Side-chain replacements in an antibody Fv modelled against a NIPSNAP domain-containing protein

The target was a NIPSNAP domain-containing protein from Actinomycetes. Its site was largely helical, with additional residues from strands and loops, and combined charged and polar side chains with a group of aromatic ones.

Target sequence: MIYELREYVAHDHTTDRVHDRFQKATIPLFERHGLELMGFWVDAGDPRRIVYLLRFEDEQAQRRAWEGFQKDPEWKDAKQTSETDGPIVAEMSSRNLLEVPYWPSSDTGGTR

Starting antibody Fv: VH: EVKLLESGGGLVQPGGSQKLSCAASGFTFKDYYMSWVRQAPGKGLEWIGEIDPKHSRTNYTPSLKDKFIISRDNAKNTLYLQMSKVRSEDTALYYCARMFGSSFDYWGQGTTLTVSS VL: DIVMTQAAFSNPVTLGTSASISCRSSKSLVNEFLFDDLYWYLQKPGQSPQLLIYQASFRASGVPDRFSSSGSGTDFTLRISRVEAEDVGVYYCAQGVELPYTFGGGTKLEIK

This is the structural model for those sequences.
């Protein structure tokens, strides 16, 4: 398993459009293309910042999922429609994460 | 096998009009964005524009907007380029291309438009 | 418009040796998913262009692994590790990060 932690910061005036695009297009397209969404949050101290976590079987699956998503004509249309007045995401970051062998430690007693 | 076959080129006088066609086979044409790209003699490649699968959105290189109209007929698996008010600078080999995201993964052989005085 | 810059000619190469082709963009090609929307095409003599590399790192189907791409942001390099006679032609870089899509001027690979 590999996890990908992503963060987006909207422009001052585009936060609602970022959420609307995620809700109507991005999340359904993630499901179609195998980007398994493990969590989706807003930063408690910055309402323009969203954070989400993806899970993949391995790096190969991660590559195929992003490729399929990005080539989907429905994504291309959703991006163009939401960004008629310019980009709606100001900053973004991503990093891959691996599980540690000692967490969750309840797996050694794992019947709860 | 993916095949794209352009036709409709030839000799056109300045100020004239021409319509190019691209016959597609070997893939589900109605599911793909398509583009036209041209290459003037001895020059590089210039993207003309694109059209979405459902013929609801077109985008063009800004200097070619209003001169060139891209359309498609999904029942006939055919992409079109309507050109109007052509000039000598429009002399080029015109390629039909299938889009893969924002790349062009299959190209036809091209059809030549020659604009003479 | 994003300007893509290439030298018109590579240094002539001996068959079986390595060649490098450079491409520079006037603006970062990093998309909102943190991929570089940089593409490499080969136009062999008398032929249509063919896609070699998409998103600066992925080989298109059927492209030999002796072709690779490196770089990010604004500076990119296509590397050919064992040049063959069939590699002769003009190599174009292109960007897909914003409209209008634009190509470099092409770099001619020559065999000495």
């Amino acid at each position: 398993m590999i996890y990908e932690l992503r963060e987006y910061v909207a422009h001052d005036h585009t936060t609602d459009r970022v959420h609307d695009r995620f809700q109507k297009a991005t999340i359904p397209l993630f499901e179609r293309h195998g980007l398994e969404l493990m969590g989706f949050w807003v930063d408690a101290g910055d309402p323009r910042r969203i954070v989400y976590l993806l899970r993949f079987e391995d790096e190969q699956a991660q590559r195929r999922a992003w490729e399929g998503f990005q080539k989907d004509p429905e994504w291309k249309d959703a991006k163009q429609t939401s960004e008629t007045d310019g980009p709606i995401v100001a900053e973004m970051s991503s990093r891959n994460l691996l599980e540690v062998p000692y967490w969750p430690s309840s797996d050694t007693g794992g019947t709860r | 096998e993916v095949k794209l076959l352009e036709s409709g080129g030839g000799l056109v006088q300045p100020g004239g009009s021409q319509k190019l066609s691209c016959a597609a086979s070997g893939f589900t044409f109605k599911d793909y964005y398509m583009s036209w790209v041209r290459q003037a003699p001895g020059k590089g490649l210039e993207w003309i524009g694109e059209i979405d699968p459902k013929h609801s959105r077109t985008n063009y290189t800004p200097s070619l907007k209003d001169k060139f109209i891209i359309s498609r007929d999904n029942a006939k698996n055919t992409l079109y380029l309507q050109m109007s008010k052509v000039r000598s600078e429009d002399t080029a080999l015109y390629y039909c291309a299938r889009m893969f995201g924002s790349s062009f993964d299959y190209w036809g052989q091209g059809t030549t438009l020659t604009v003479s005085s | 418009d994003i300007v893509m810059t290439q030298a018109a000619f590579s240094n002539p190469v001996t068959l079986g040796t390595s060649a490098s082709i450079s491409c520079r963009s006037s603006k970062s090609l990093v998309n909102e998913f943190l991929f570089d929307d940089l593409y490499w095409y080969l136009q062999k003599p008398g032929q249509s262009p063919q896609l070699l590399i998409y998103q600066a790192s992925f080989r298109a189907s059927g492209v030999p692994d002796r072709f690779s791409s490196s770089g990010s942001g604004t500076d990119f390099t296509l590397r050919i590790s064992r040049v063959e006679a069939e590699d002769v032609g003009v190599y174009y870089c292109a960007q897909g990060v914003e409209l209008p899509y634009t190509f470099g001027g092409g770099t001619k690979l020559e065999i000495k």

Binder residues are marked HC for the heavy chain or LC for the light chain, and unmarked residues belong to the target. Numbering runs sequentially along each chain and follows no antibody scheme. Each trial was compared with the best design up to that point, called the parent. All structures and outcomes were computed, and none was confirmed by experiment.

In the starting model, HC CDR-H1 and CDR-H2 faced the helical stretch from P73 to T81, while CDR-H3 lay beside E67 and K71. LC CDR-L1 covered W66, F69, Q70 and W75 and reached the strand residues R6 and M92.

1. LC N31->Y and LC L34->Q together weakened the modelled interaction. LC Y31 lay against K79 in place of the asparagine's hydrogen bond to Q70, and LC Q34 met W66, whereas the leucine had covered M92, S93 and S94. Neighbouring contacts shifted as well: LC F33 lost its backbone hydrogen bond to R6, LC F35 left Q70 and gained R63, and LC D37 acquired a hydrogen bond to Q70. The loop appeared less well seated, but neither replacement could be blamed individually. The starting design remained the parent.

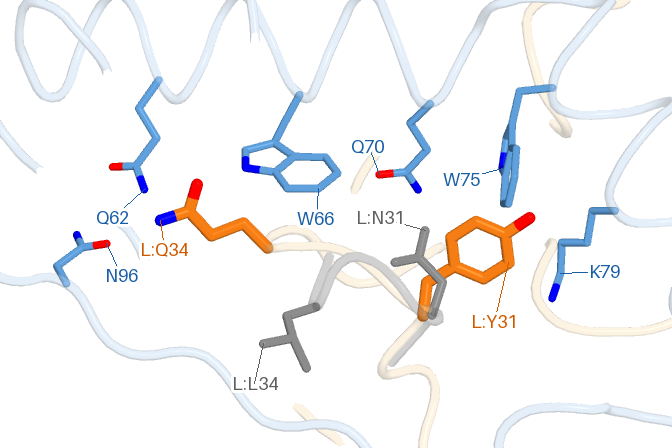
LC N31->Y and LC L34->Q near W66, Q70 and K79, with the old binder laid onto the new pose, old side chains in gray, new ones in orange and target residues in blue. Dashes in these pictures mark polar contacts in a single prediction; the text counts only contacts that most of the models share.

2. HC F100->D was favored by the calculation. In CDR-H3, the phenylalanine had rested against E67 and K71. Aspartate gave up the E67 contact but stayed against K71 and formed a salt bridge with it, suggesting that a complementary charge suited this lysine better than a nonpolar ring. The replacement was carried forward.

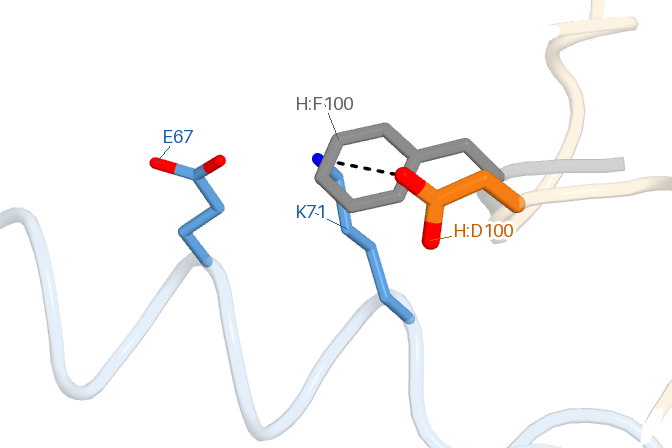
HC F100->D beside target E67 and K71.

3. With LC E32->L and LC F35->H, the modelled interaction became much weaker. LC E32 had formed salt bridges with R21 and K79, a backbone hydrogen bond to R6 and a contact with W75, despite lying near the like-charged E83. LC F35 had lain against W66 and Q70. The variant could not be placed reliably, so its contacts were unknown. Loss of the charge pairing and a more polar ring were both plausible causes, and the pair was discarded.

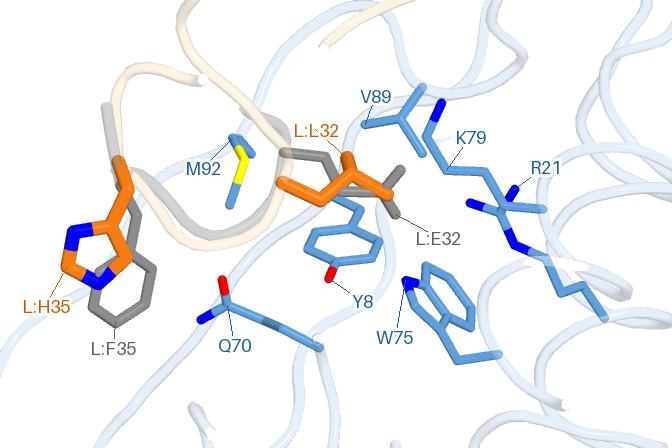
LC E32->L and LC F35->H with target residues including R21, Q70, W75 and K79.

4. LC F33->K was heavily disfavored by the calculation. This CDR-L1 phenylalanine had nestled among W66, F69, Q70 and W75, with a backbone hydrogen bond to R6. No dependable arrangement emerged for the lysine variant. A flexible, charged side chain was probably a poor substitute in these aromatic surroundings, and the parent was retained.

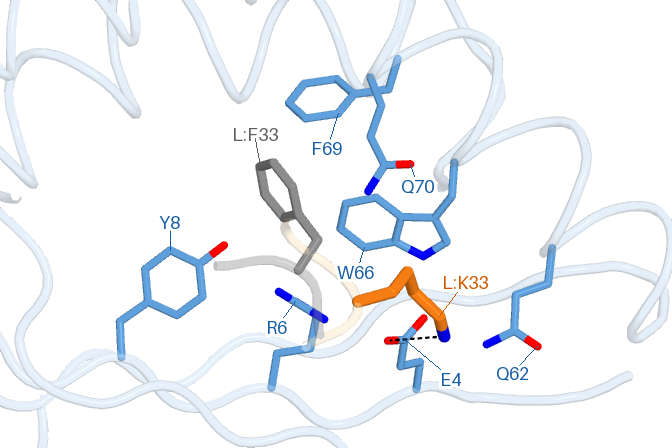
LC F33->K with target R6, W66, F69 and Q70.

5. HC R57->F made the modelled interaction far weaker. From CDR-H2, the arginine had formed a salt bridge with D77, lain along Q80 and donated a hydrogen bond to T81. The variant's position was too uncertain to assign contacts, but phenylalanine could supply neither polar interaction, which may explain the loss. The arginine was kept.

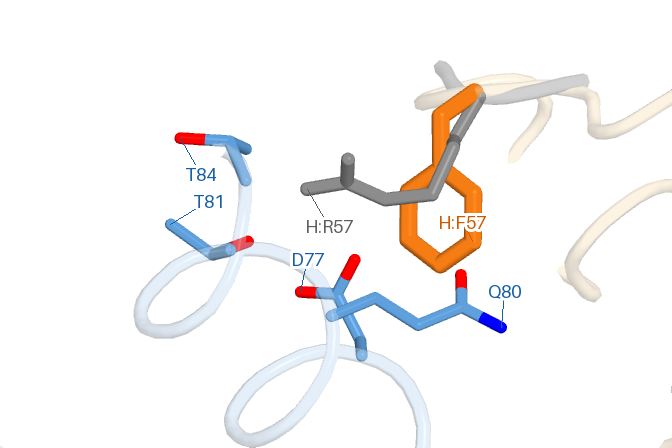
HC R57->F near D77, Q80 and T81, with the variant laid onto the earlier design's pose.

6. LC L34->G strengthened the modelled interaction. The CDR-L1 leucine had contacted M92, S93 and S94, whereas glycine only grazed M92, so the contacts did not explain the gain. Relief of crowding or greater backbone freedom may have helped the loop settle. This variant became the parent.

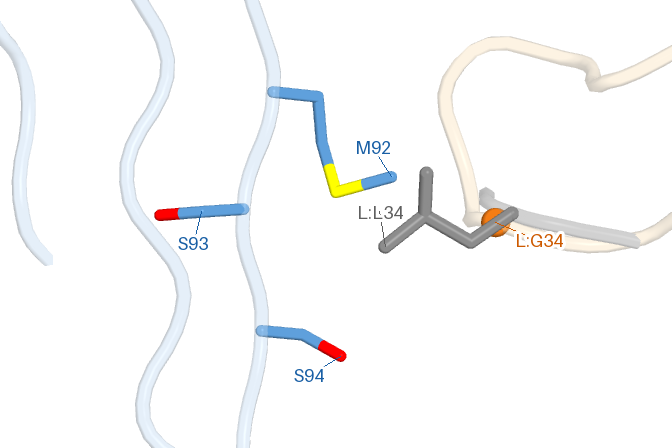
LC L34->G beside target M92, S93 and S94.

7. The calculation disfavored LC F35->T. Threonine made a hydrogen bond to Q70, but lost the packing that the ring had provided against W66 and Q70. A small polar group apparently could not make up for a broad aromatic surface in this part of CDR-L1, and the phenylalanine stayed.

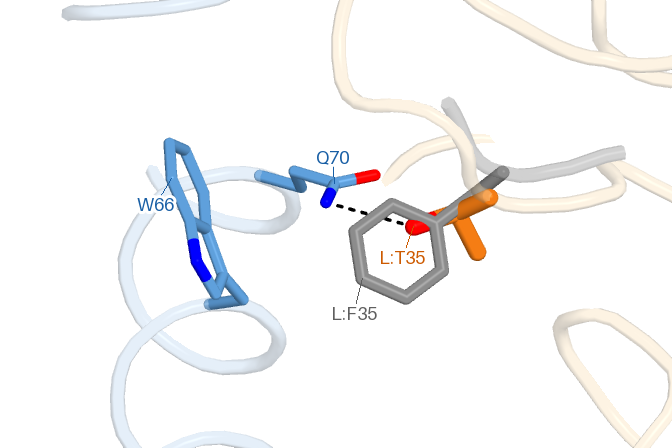
LC F35->T beside target W66 and Q70.

8. HC G101->S left the modelled interaction essentially unchanged. Serine preserved this CDR-H3 position's backbone hydrogen bond to K76, while adding a hydrogen bond to the backbone of Q70 and contact with K71. The cost of burying a hydroxyl or restricting the loop may have offset these additions. The replacement was not adopted.

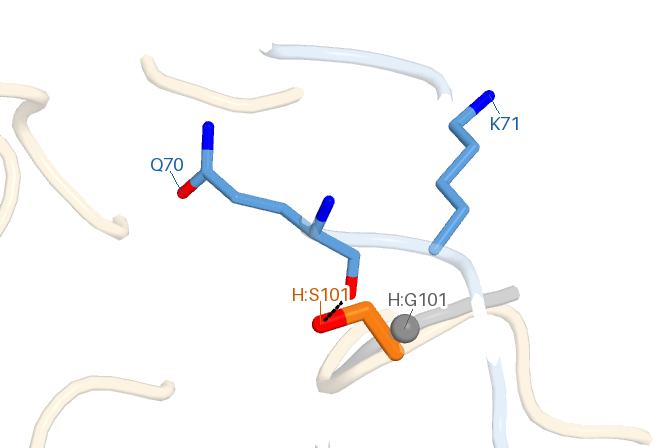
HC G101->S with target Q70 and K71.

9. After HC P53->R, the modelled interaction grew stronger. Arginine kept the proline's contact with P73 and added a salt bridge to D77, and HC Y33 gained both packing and a hydrogen bond at D77. Meanwhile, HC R57 lost its salt bridge to D77 and a hydrogen bond to Q80. The aspartate had thus changed partners within CDR-H2, and the benefit probably arose from the reorganized network as a whole. HC R53 was carried forward.

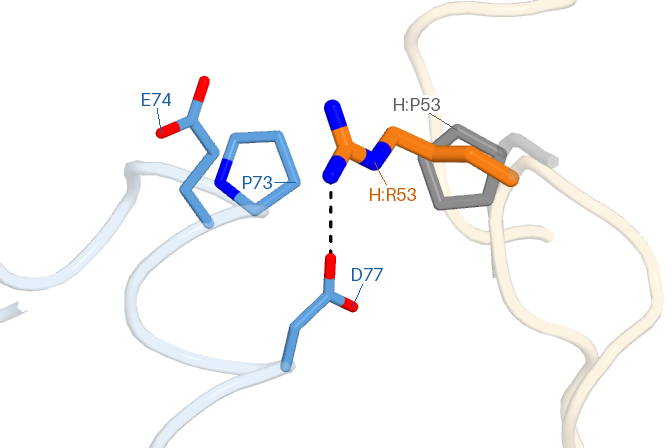
HC P53->R with target P73, E74 and D77.

10. LC E98->H made no appreciable difference to the calculation. Neither glutamate nor histidine at this CDR-L3 position engaged the target consistently, which fitted the indifference to charge. The parent stayed as it was.

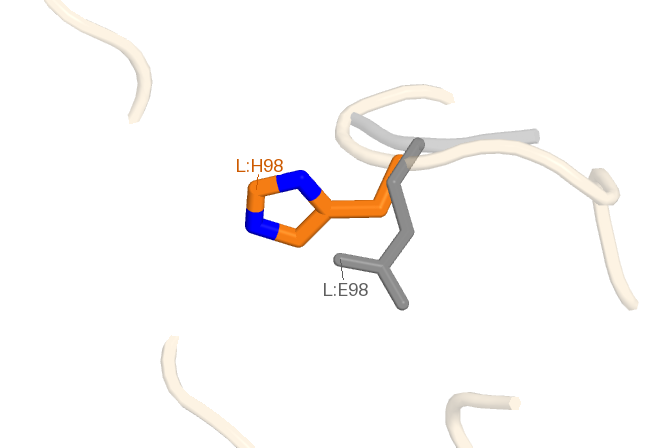
LC E98->H, with no target residue close enough to be drawn.

11. LC V97->L was neither favored nor disfavored. Also in CDR-L3, the valine had no persistent contact with the target, and the longer leucine established none. The extra carbon presumably had nothing on the target to meet, and valine was retained.

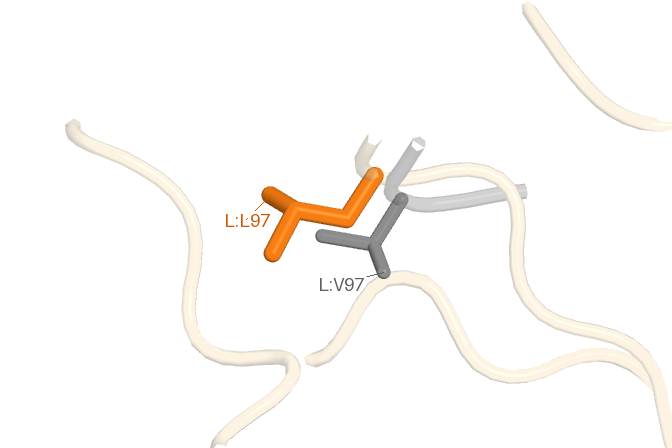
LC V97->L, with no target residue within drawing range.

12. HC Y33->S sharply weakened the modelled interaction. The CDR-H1 tyrosine had spanned P73, K76 and D77 and was hydrogen-bonded to D77. Serine made only marginal contact with K76. Although it also carried a hydroxyl, it seemingly lacked the reach and surface of the ring, and it was rejected.

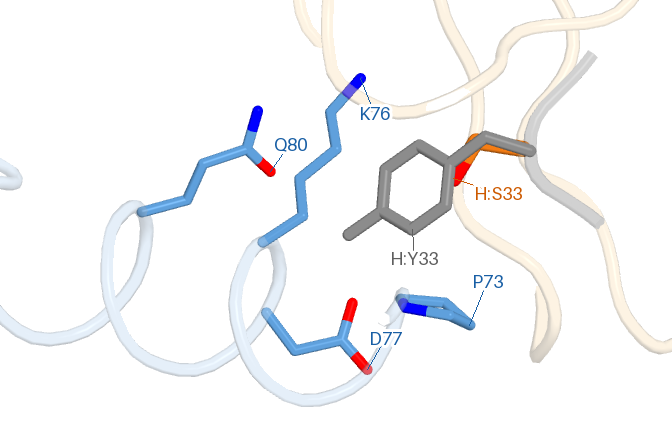
HC Y33->S with target P73, K76, D77 and Q80.

13. LC Q55->N was disfavored by the calculation. The CDR-L2 glutamine had formed a hydrogen bond to Q70, which asparagine scarcely reached. Because the amide was conserved, the loss pointed to side-chain length, with a single methylene making the difference. The parent kept its glutamine.

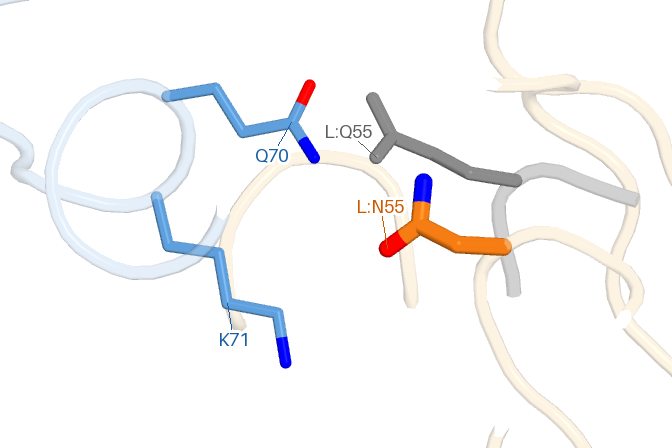
LC Q55->N near target Q70 and K71.

14. Combining HC M99->E with LC E98->H gave a stronger modelled interaction. In CDR-H3, methionine had only brushed K76, whereas glutamate formed a salt bridge with it, although the backbone hydrogen bond from HC G101 to K76 was lost. LC H98 again had no lasting target contact and had been neutral on the same parent in trial 10, so the gain most likely came from HC E99. Both replacements were carried forward.

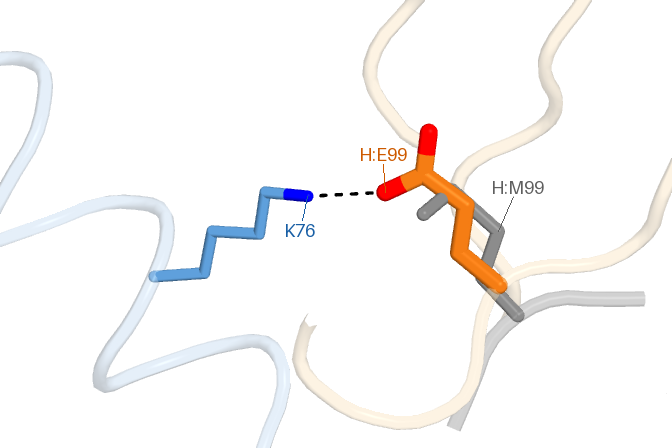
HC M99->E beside target K76.

15. The calculation strongly disfavored HC Y33->Q. Tyrosine had lain across P73, K76 and D77, hydrogen-bonding to the side chain and backbone of D77, but glutamine retained only the K76 contact. HC N59 also lost its hydrogen bond to Q80 and LC Y54 its contact with K71, while HC G101 regained its backbone bond to K76. Together with trial 12, this suggested that a polar group could not stand in for the tyrosine's ring and hydroxyl combined. The parent was unchanged.

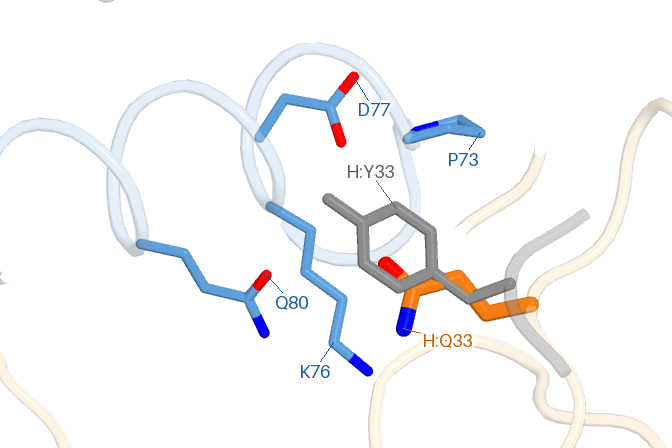
HC Y33->Q with target P73, K76, D77 and Q80.

16. HC Y33->Q paired with HC G101->D left the modelled interaction far weaker. In the parent, HC Y33 had engaged P73, K76 and D77, while HC G101 lay at the margin of Q70, K71 and K76. The variant yielded no trustworthy complex. Since the glutamine alone had caused a large loss, the aspartate's own effect was unclear, except that it offered no rescue despite the nearby lysines. Neither replacement was kept.

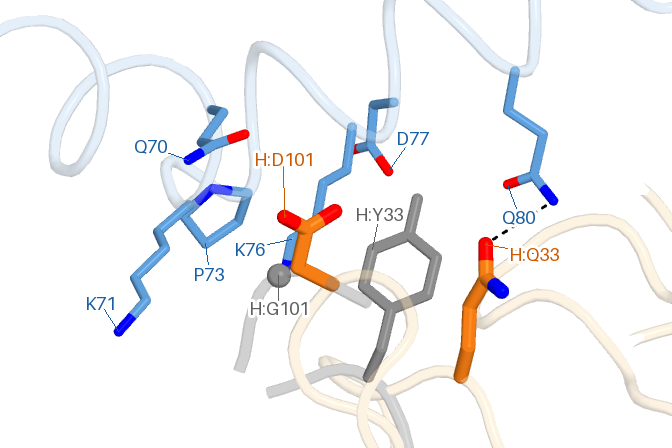
HC Y33->Q and HC G101->D with target residues including Q70, K71, P73, K76 and D77.

17. With LC Y54->H, the modelled interaction stayed about the same. This framework tyrosine had contacted E67 and K71 and formed a hydrogen bond to E67, whereas histidine only skimmed both. Those contacts apparently contributed little overall, although the model did not show why. The parent was retained.

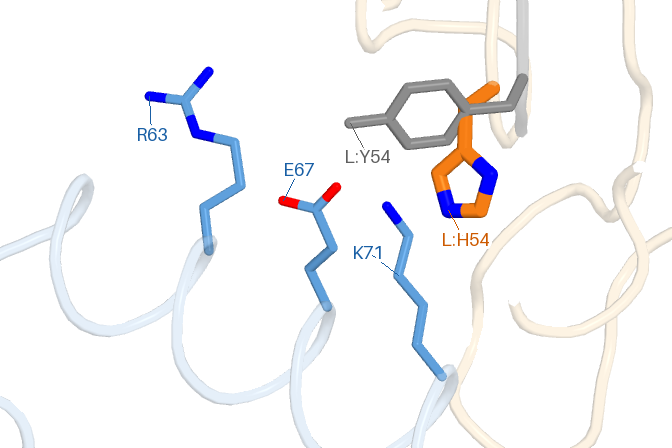
LC Y54->H near target R63, E67 and K71.

The best design was the one from trial 14, which carried HC P53->R, HC M99->E, HC F100->D, LC L34->G and LC E98->H. Its modelled interaction was far stronger than that of the starting Fv, and its interface was predicted with confidence.

Final design: VH: EVKLLESGGGLVQPGGSQKLSCAASGFTFKDYYMSWVRQAPGKGLEWIGEIDRKHSRTNYTPSLKDKFIISRDNAKNTLYLQMSKVRSEDTALYYCAREDGSSFDYWGQGTTLTVSS VL: DIVMTQAAFSNPVTLGTSASISCRSSKSLVNEFGFDDLYWYLQKPGQSPQLLIYQASFRASGVPDRFSSSGSGTDFTLRISRVEAEDVGVYYCAQGVHLPYTFGGGTKLEIK

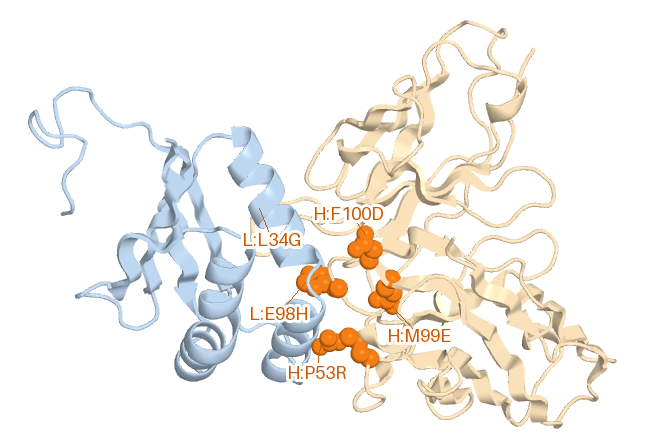
The whole final complex, with the target in pale blue, the binder in pale orange and side chains that differ from the start as orange spheres.

Overall, the predictions favored a binder that met the target's helical charges with opposite ones: acidic side chains at HC 99 and HC 100 for K76 and K71, and arginine at HC 53 for D77. They also favored arginine over phenylalanine at HC 57, beside Q80 and T81, and a glutamine at LC 55 long enough to reach Q70. HC E50 paired with K76 but was never varied, and LC E32 paired with R21 and K79 but was never replaced alone, so their individual importance remained less certain.

The predictions further favored aromatic side chains where the target offered a surface to cover: tyrosine at HC 33 across P73, K76 and D77, phenylalanine at LC 33 among W66, F69 and W75, and phenylalanine at LC 35 against W66 and Q70. Glycine was preferred to leucine at LC 34, while LC 54, LC 97 and LC 98 tolerated the replacements tried, and HC 101 tolerated serine. The changes to avoid, according to the calculation, were exchanging the central aromatic residues for polar or charged ones, removing a charge partner without supplying another, and shortening the side chain that reached Q70 from CDR-L2.